Substitutions in a nanobody against benzoylsuccinyl-CoA thiolase

The target was a bacterial benzoylsuccinyl-CoA thiolase, or possibly one domain of it: MLAIDGWFLIEDGLTYLLGSRCGDCGTIAFPPRPSCGHPRCAGTIPAPVRLSRTGTLWSYTNACYPPPPPFAAAEPYRPVTLAAVELDGLVVLGQVRDLTVADLRVGMTLELTSGPLADGPLIWMWGAPR

The starting nanobody, numbered sequentially along its chain, was: QVQLQESGGGLVQPGGSLRLSCAASGSVSSDYLMGWYRQPPGKQREWVATITSGGITFYADSVKGRFAISRDNAKNTVYLQMNDLKPEDTAVYYCNAVTVRENSWGQGTQVTVSS

Folding the sequences together gives this model.
Amino acid sequence: MLAIDGWFLIEDGLTYLLGSRCGDCGTIAFPPRPSCGHPRCAGTIPAPVRLSRTGTLWSYTNACYPPPPPFAAAEPYRPVTLAAVELDGLVVLGQVRDLTVADLRVGMTLELTSGPLADGPLIWMWGAPR
Amino acid sequence: QVQLQESGGGLVQPGGSLRLSCAASGSVSSDYLMGWYRQPPGKQREWVATITSGGITFYADSVKGRFAISRDNAKNTVYLQMNDLKPEDTAVYYCNAVTVRENSWGQGTQVTVSS
Repeated sequence: MLAIDGWFLIEDGLTYLLGSRCGDCGTIAFPPRPSCGHPRCAGTIPAPVRLSRTGTLWSYTNACYPPPPPFAAAEPYRPVTLAAVELDGLVVLGQVRDLTVADLRVGMTLELTSGPLADGPLIWMWGAPR
Repeated sequence: QVQLQESGGGLVQPGGSLRLSCAASGSVSSDYLMGWYRQPPGKQREWVATITSGGITFYADSVKGRFAISRDNAKNTVYLQMNDLKPEDTAVYYCNAVTVRENSWGQGTQVTVSS
């Protein structure tokens, strides 16, 4: 069960982000967009495209506060580390798993994986390369 | 350098069905998402459906419930079953193979829905 249907998938045990690619100008976006955002493009409905599975750590932070209601959070709240990872000309934010803040260095390679969101459905996450 | 060849287009009455095929050859890999676009007369090309190498499917809202995309990996062939066809489905249908780096198109096959 996936937390956000249509934004990522798990196939043959591997997690992939799904972006959109404009059939006319080739612009790639994530999350996937219902139309091309380029002002001079004809507005062709973009198709899904599978993004790279690894990227470069751009920045990271701790989310030290739970999300506001009505969003569910674990009790007691446990801070999560969020990583902004650059891939395919995009920056994609995701929770880090199986690494601590002390393990992170800007410029390191991270690999896409998945894990439970607040003990619920799966969501994409960033982890150590295999 | 994926090469794509569509077939199965034709003239059909409203409410009818057609099945399109797209044979892929060349440097085909699991990194490609395969799918269909269409270009109605006088309009922009629009995305119709996409399928992954593992069989996960995505559809444009305008065709959900009427069209079904499938694939035969042994033949490197993708199919589009089009049911309950309407005059607005009239278009040239293009097979497409896409990665973040590459975008390949077939030559297109005409589908005409008319009484």

Every structure and outcome described here was predicted by computation, and none was measured.

The first mutant, N103→Q, ranked better than the starting design. In the binder's CDR3, the asparagine had simply rested against target R21. Glutamine, one methylene longer, hydrogen bonded to R21 and to the backbone of target G23, and also lay against that glycine. The extra reach probably brought the amide within range of these partners. Elsewhere, binder W47 gained contact with target P46, while binder V100 lost contact with target I28. This mutant became the template, the best design so far and the basis for further substitutions.

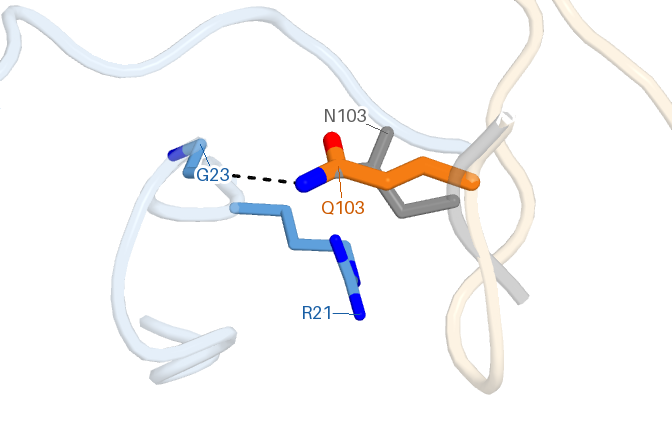
N103→Q is shown with the old side chain in gray, the new one in orange, and target R21 and G23 in blue. In every panel, a dashed line is a polar contact in that particular model; the text counts only contacts that most of the models share.

G55→D, in CDR2, ranked far worse than the template. Neither residue did more than graze target E11, but other contacts disappeared: binder Y37 lost its hydrogen bond to the backbone of target A47, and binder W47 and F58 parted from target P46 and L9, respectively. Glycine permits backbone angles that other residues resist, so aspartate may have distorted the loop. Its charge may also have been unwelcome near E11.

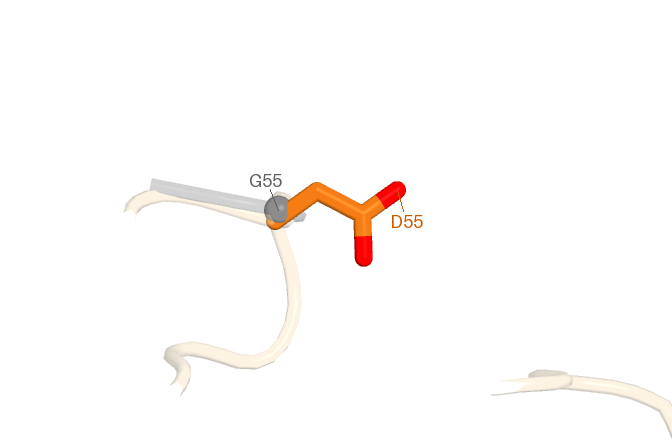
G55→D is shown with no target residue near enough to be drawn.

L33→V was predicted to be severely damaging. This CDR1 leucine had lain against V49 and R50 on a target strand, and with valine the nanobody could not be placed reliably on the target. The shorter side chain, branched close to the backbone, may have been unable to reach the strand.

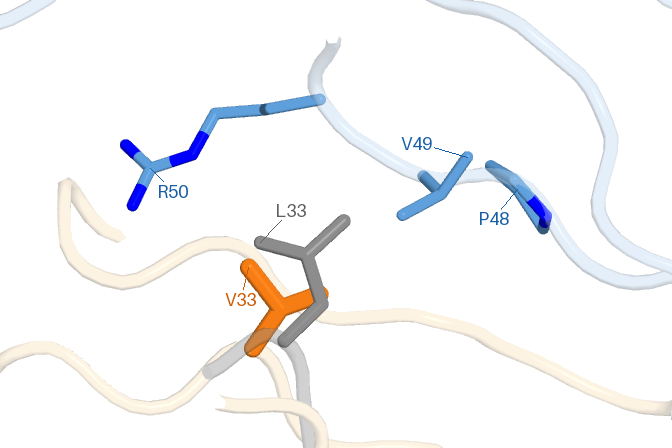
L33→V is overlaid on the template's pose beside target P48, V49 and R50.

S30→W, also in CDR1, was expected to hurt. Tryptophan kept the serine's backbone hydrogen bond to target R50 and added packing against target E11 and D12. Binder L33 also gained contact with target P48, and V100 with target I28. However, binder W47 came away from target P46 and A47, and F58 from target P48. Accommodating the large ring may have shifted the nanobody at the expense of more valuable aromatic packing.

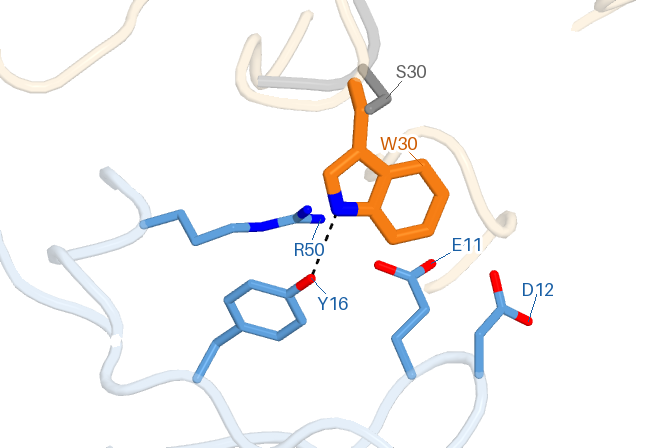
S30→W is shown with target E11, D12, Y16 and R50.

V100→I ranked far worse. In the template, this CDR3 valine nestled against target V49, L51 and D88 while its backbone hydrogen bonded to target R21. Isoleucine added only one carbon, yet no dependable complex was predicted, which suggested a site with little room to spare.

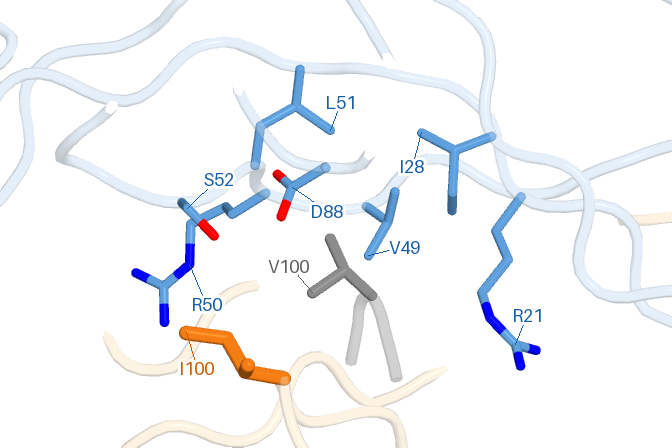
V100→I is overlaid on the template's pose among target residues including R21, V49, L51 and D88.

Q103→S was expected to hurt badly. The glutamine had hydrogen bonded to target R21 and the backbone of G23, whereas the serine mutant had no clear binding arrangement. Serine was polar too, but probably too short to span the gap, in keeping with the earlier advantage of glutamine over asparagine.

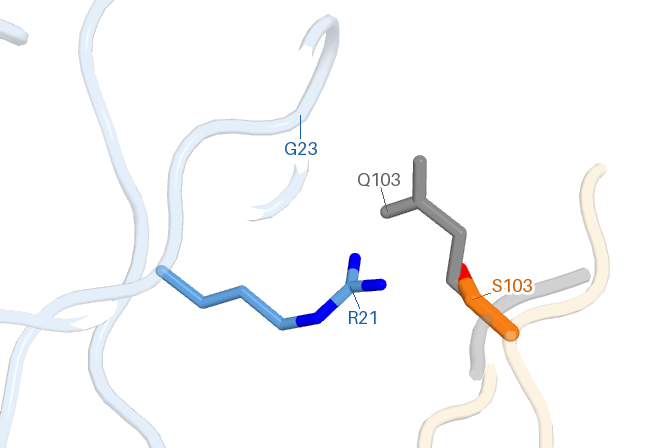
Q103→S is placed on the template's pose beside target R21 and G23.

V100→D was predicted to be highly damaging, and it left the nanobody's position on the target uncertain. Aspartate would have put a negative charge where valine had met the hydrophobic V49 and L51 and the acidic D88 of the target. Both the cost of burying that charge and repulsion from D88 were plausible causes.

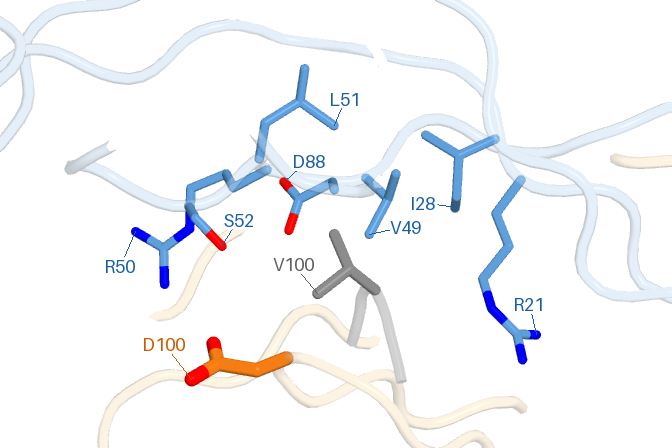
V100→D is placed on the template's pose among target residues including V49, L51 and D88.

S30→D ranked far below the template. Serine had bonded to target R50 through its backbone, which aspartate could in principle have done as well, but no trustworthy complex emerged. The contacts did not explain this result, and a nearby opposite charge was evidently no guarantee of improvement.

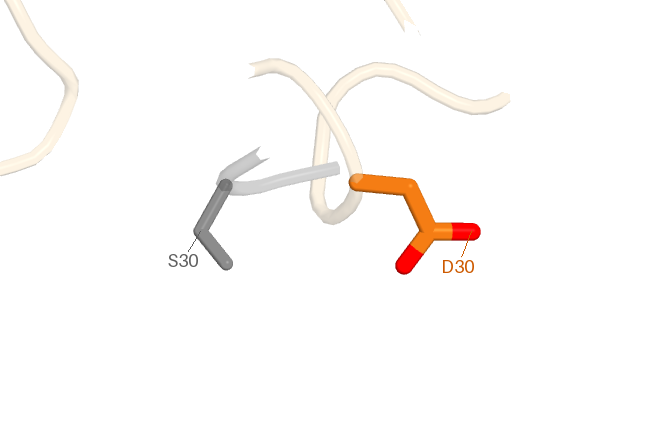
S30→D is overlaid on the template's pose, with no target residue close enough to be drawn.

Q103→H ranked worse. Histidine retained a hydrogen bond to target R21 but gave up both the packing and the backbone hydrogen bond at target G23. A new bond from binder Y37 to the backbone of target I45, and contact between binder V100 and target I28, did not compensate. The rigid ring seemed less able than glutamine's flexible amide to engage R21 and G23 together.

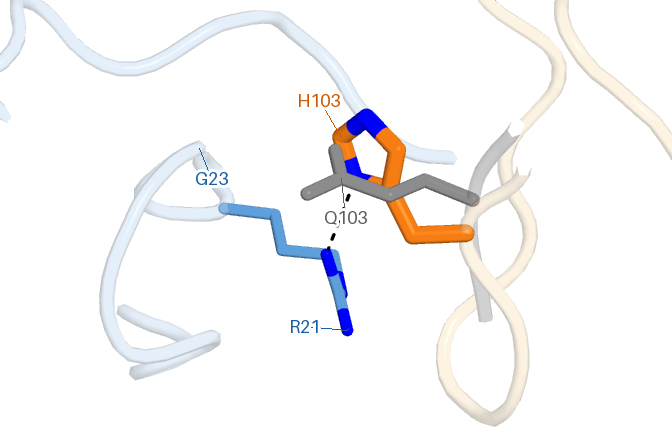
Q103→H is shown with target R21 and G23.

R101→L, in CDR3, was expected to hurt greatly. The arginine had made only glancing contact with target R21, yet the leucine mutant could not be positioned with confidence. Direct contacts offered no explanation, although the arginine may have helped to maintain the loop's shape.

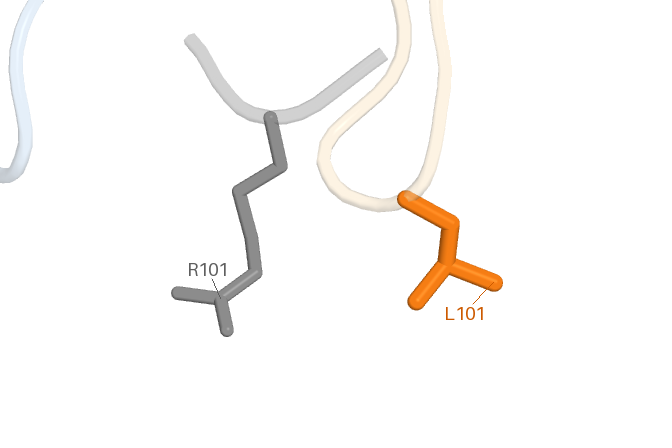
R101→L is placed on the template's pose, with no target residue within drawing range.

V100→L also ranked far worse. No reliable complex replaced the one in which valine had fitted against target V49, L51 and D88. Leucine, like isoleucine, preserved the hydrophobic character while adding bulk. Together with the aspartate result, this implied that the position needed a side chain that was both compact and nonpolar.

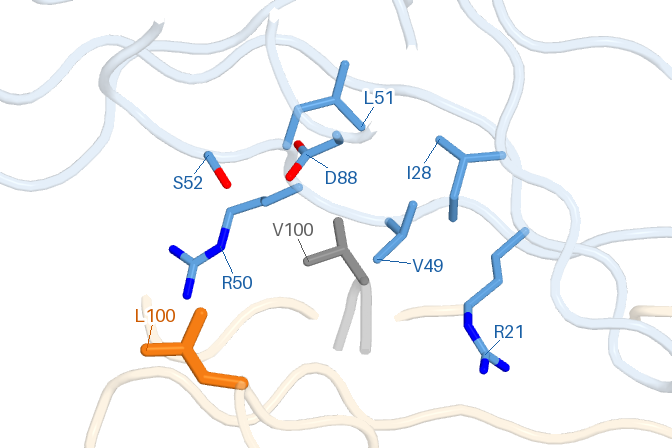
V100→L is overlaid on the template's pose among target residues including I28, V49, L51 and D88.

L33→Q was predicted to be advantageous. Glutamine preserved the leucine's packing against target V49 and R50, and added hydrogen bonds to the backbone of target P48 and R50 and to the R50 side chain. The strand apparently offered polar groups that leucine could not satisfy, and glutamine had the length to reach them, which valine had lacked. Binder V100 regained contact with target I28. The gain came despite lost hydrogen bonds from binder Y37 and Q44 to the backbone of target A47 and A42, respectively, and from the backbone of binder T99 to target R21. The template now carried L33→Q + N103→Q.

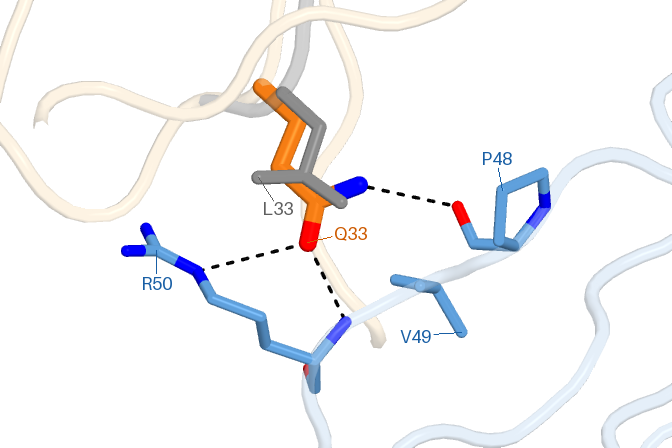
L33→Q is shown with target P48, V49 and R50.

E102→G ranked far worse than this new template. The CDR3 glutamate had only brushed target R21, so lost contacts could hardly explain why the mutant had no well-defined placement. Glycine may have loosened the loop that presented V100 and Q103 to the target.

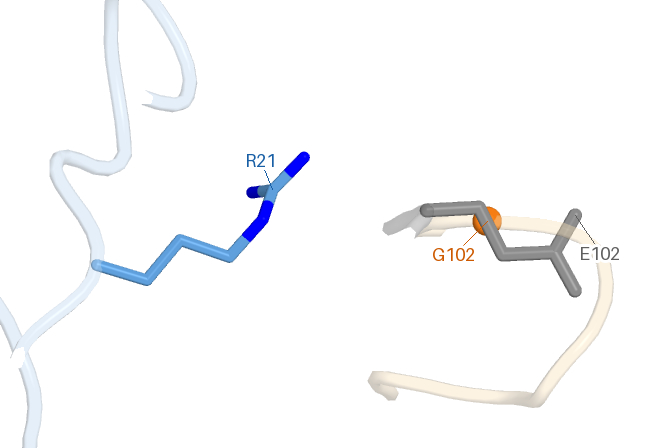
E102→G is placed on the template's pose beside target R21.

T52→P was predicted to be very damaging. The CDR2 threonine had hydrogen bonded to target E11 and leaned against target R50, whereas proline yielded no credible complex. Proline has neither a hydroxyl nor a backbone NH and restricts the chain, so it may have both removed the bond and reshaped the loop.

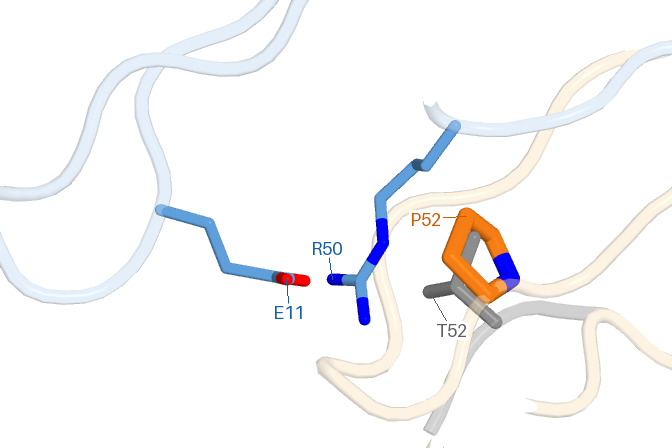
T52→P is shown with target E11 and R50.

D31→R was expected to hurt severely. This CDR1 aspartate had formed a salt bridge with target R50 in the starting design, although the two were only marginally in contact in the template. With arginine, the binding arrangement became uncertain, perhaps because a positive charge now faced R50.

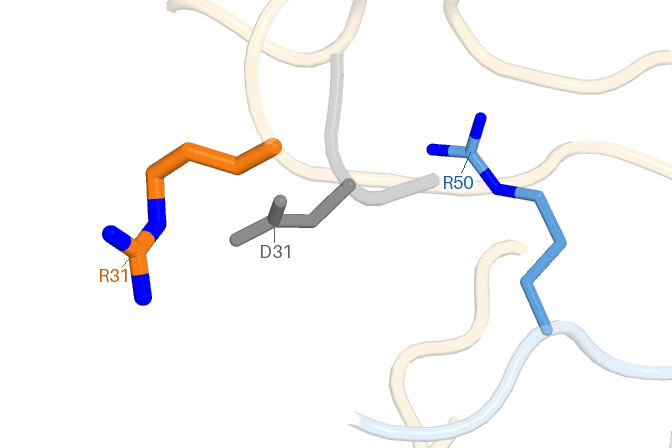
D31→R is shown with target R50.

The best design overall was L33→Q + N103→Q, which ranked far better than the start and had an interface predicted with moderate confidence. Its sequence was: QVQLQESGGGLVQPGGSLRLSCAASGSVSSDYQMGWYRQPPGKQREWVATITSGGITFYADSVKGRFAISRDNAKNTVYLQMNDLKPEDTAVYYCNAVTVREQSWGQGTQVTVSS

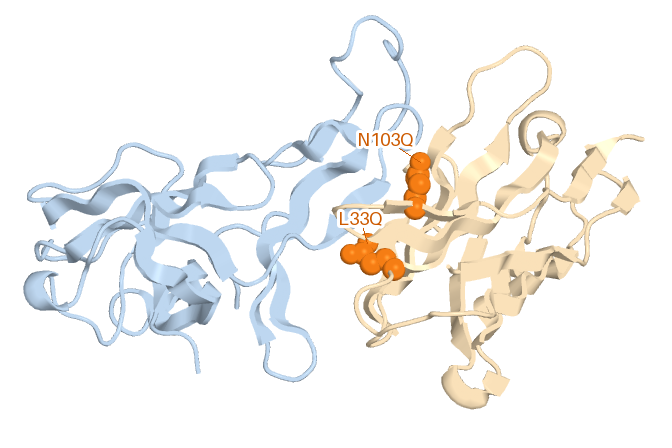
The final complex is shown with the target in pale blue, the binder in pale orange, and the side chains of L33→Q + N103→Q as orange spheres.

Against this target, the predictions favored long, neutral polar side chains that could hydrogen bond to the target backbone while keeping their packing. Binder Q33 did this along target P48 to R50, and Q103 at target G23 and the R21 side chain. Position 100 was best served by a compact valine, which in the final model lay against target I28 and D88. Binder T52 and the backbone of G54 bonded to target E11, and S53 and the backbone of S30 to target R50. Binder Y37, W47, I56 and F58 supplied aromatic and aliphatic packing over target L9, L18 and I45 to P48, although no substitutions tested these residues.

The predictions disfavored shorter side chains at binder positions 33 and 103, histidine at 103, added bulk or a negative charge at 30 and 100, a positive charge at 31, and proline at 52. They also favored keeping G55, R101 and E102, where the substitutions tried were very costly even though these residues made little contact with the target.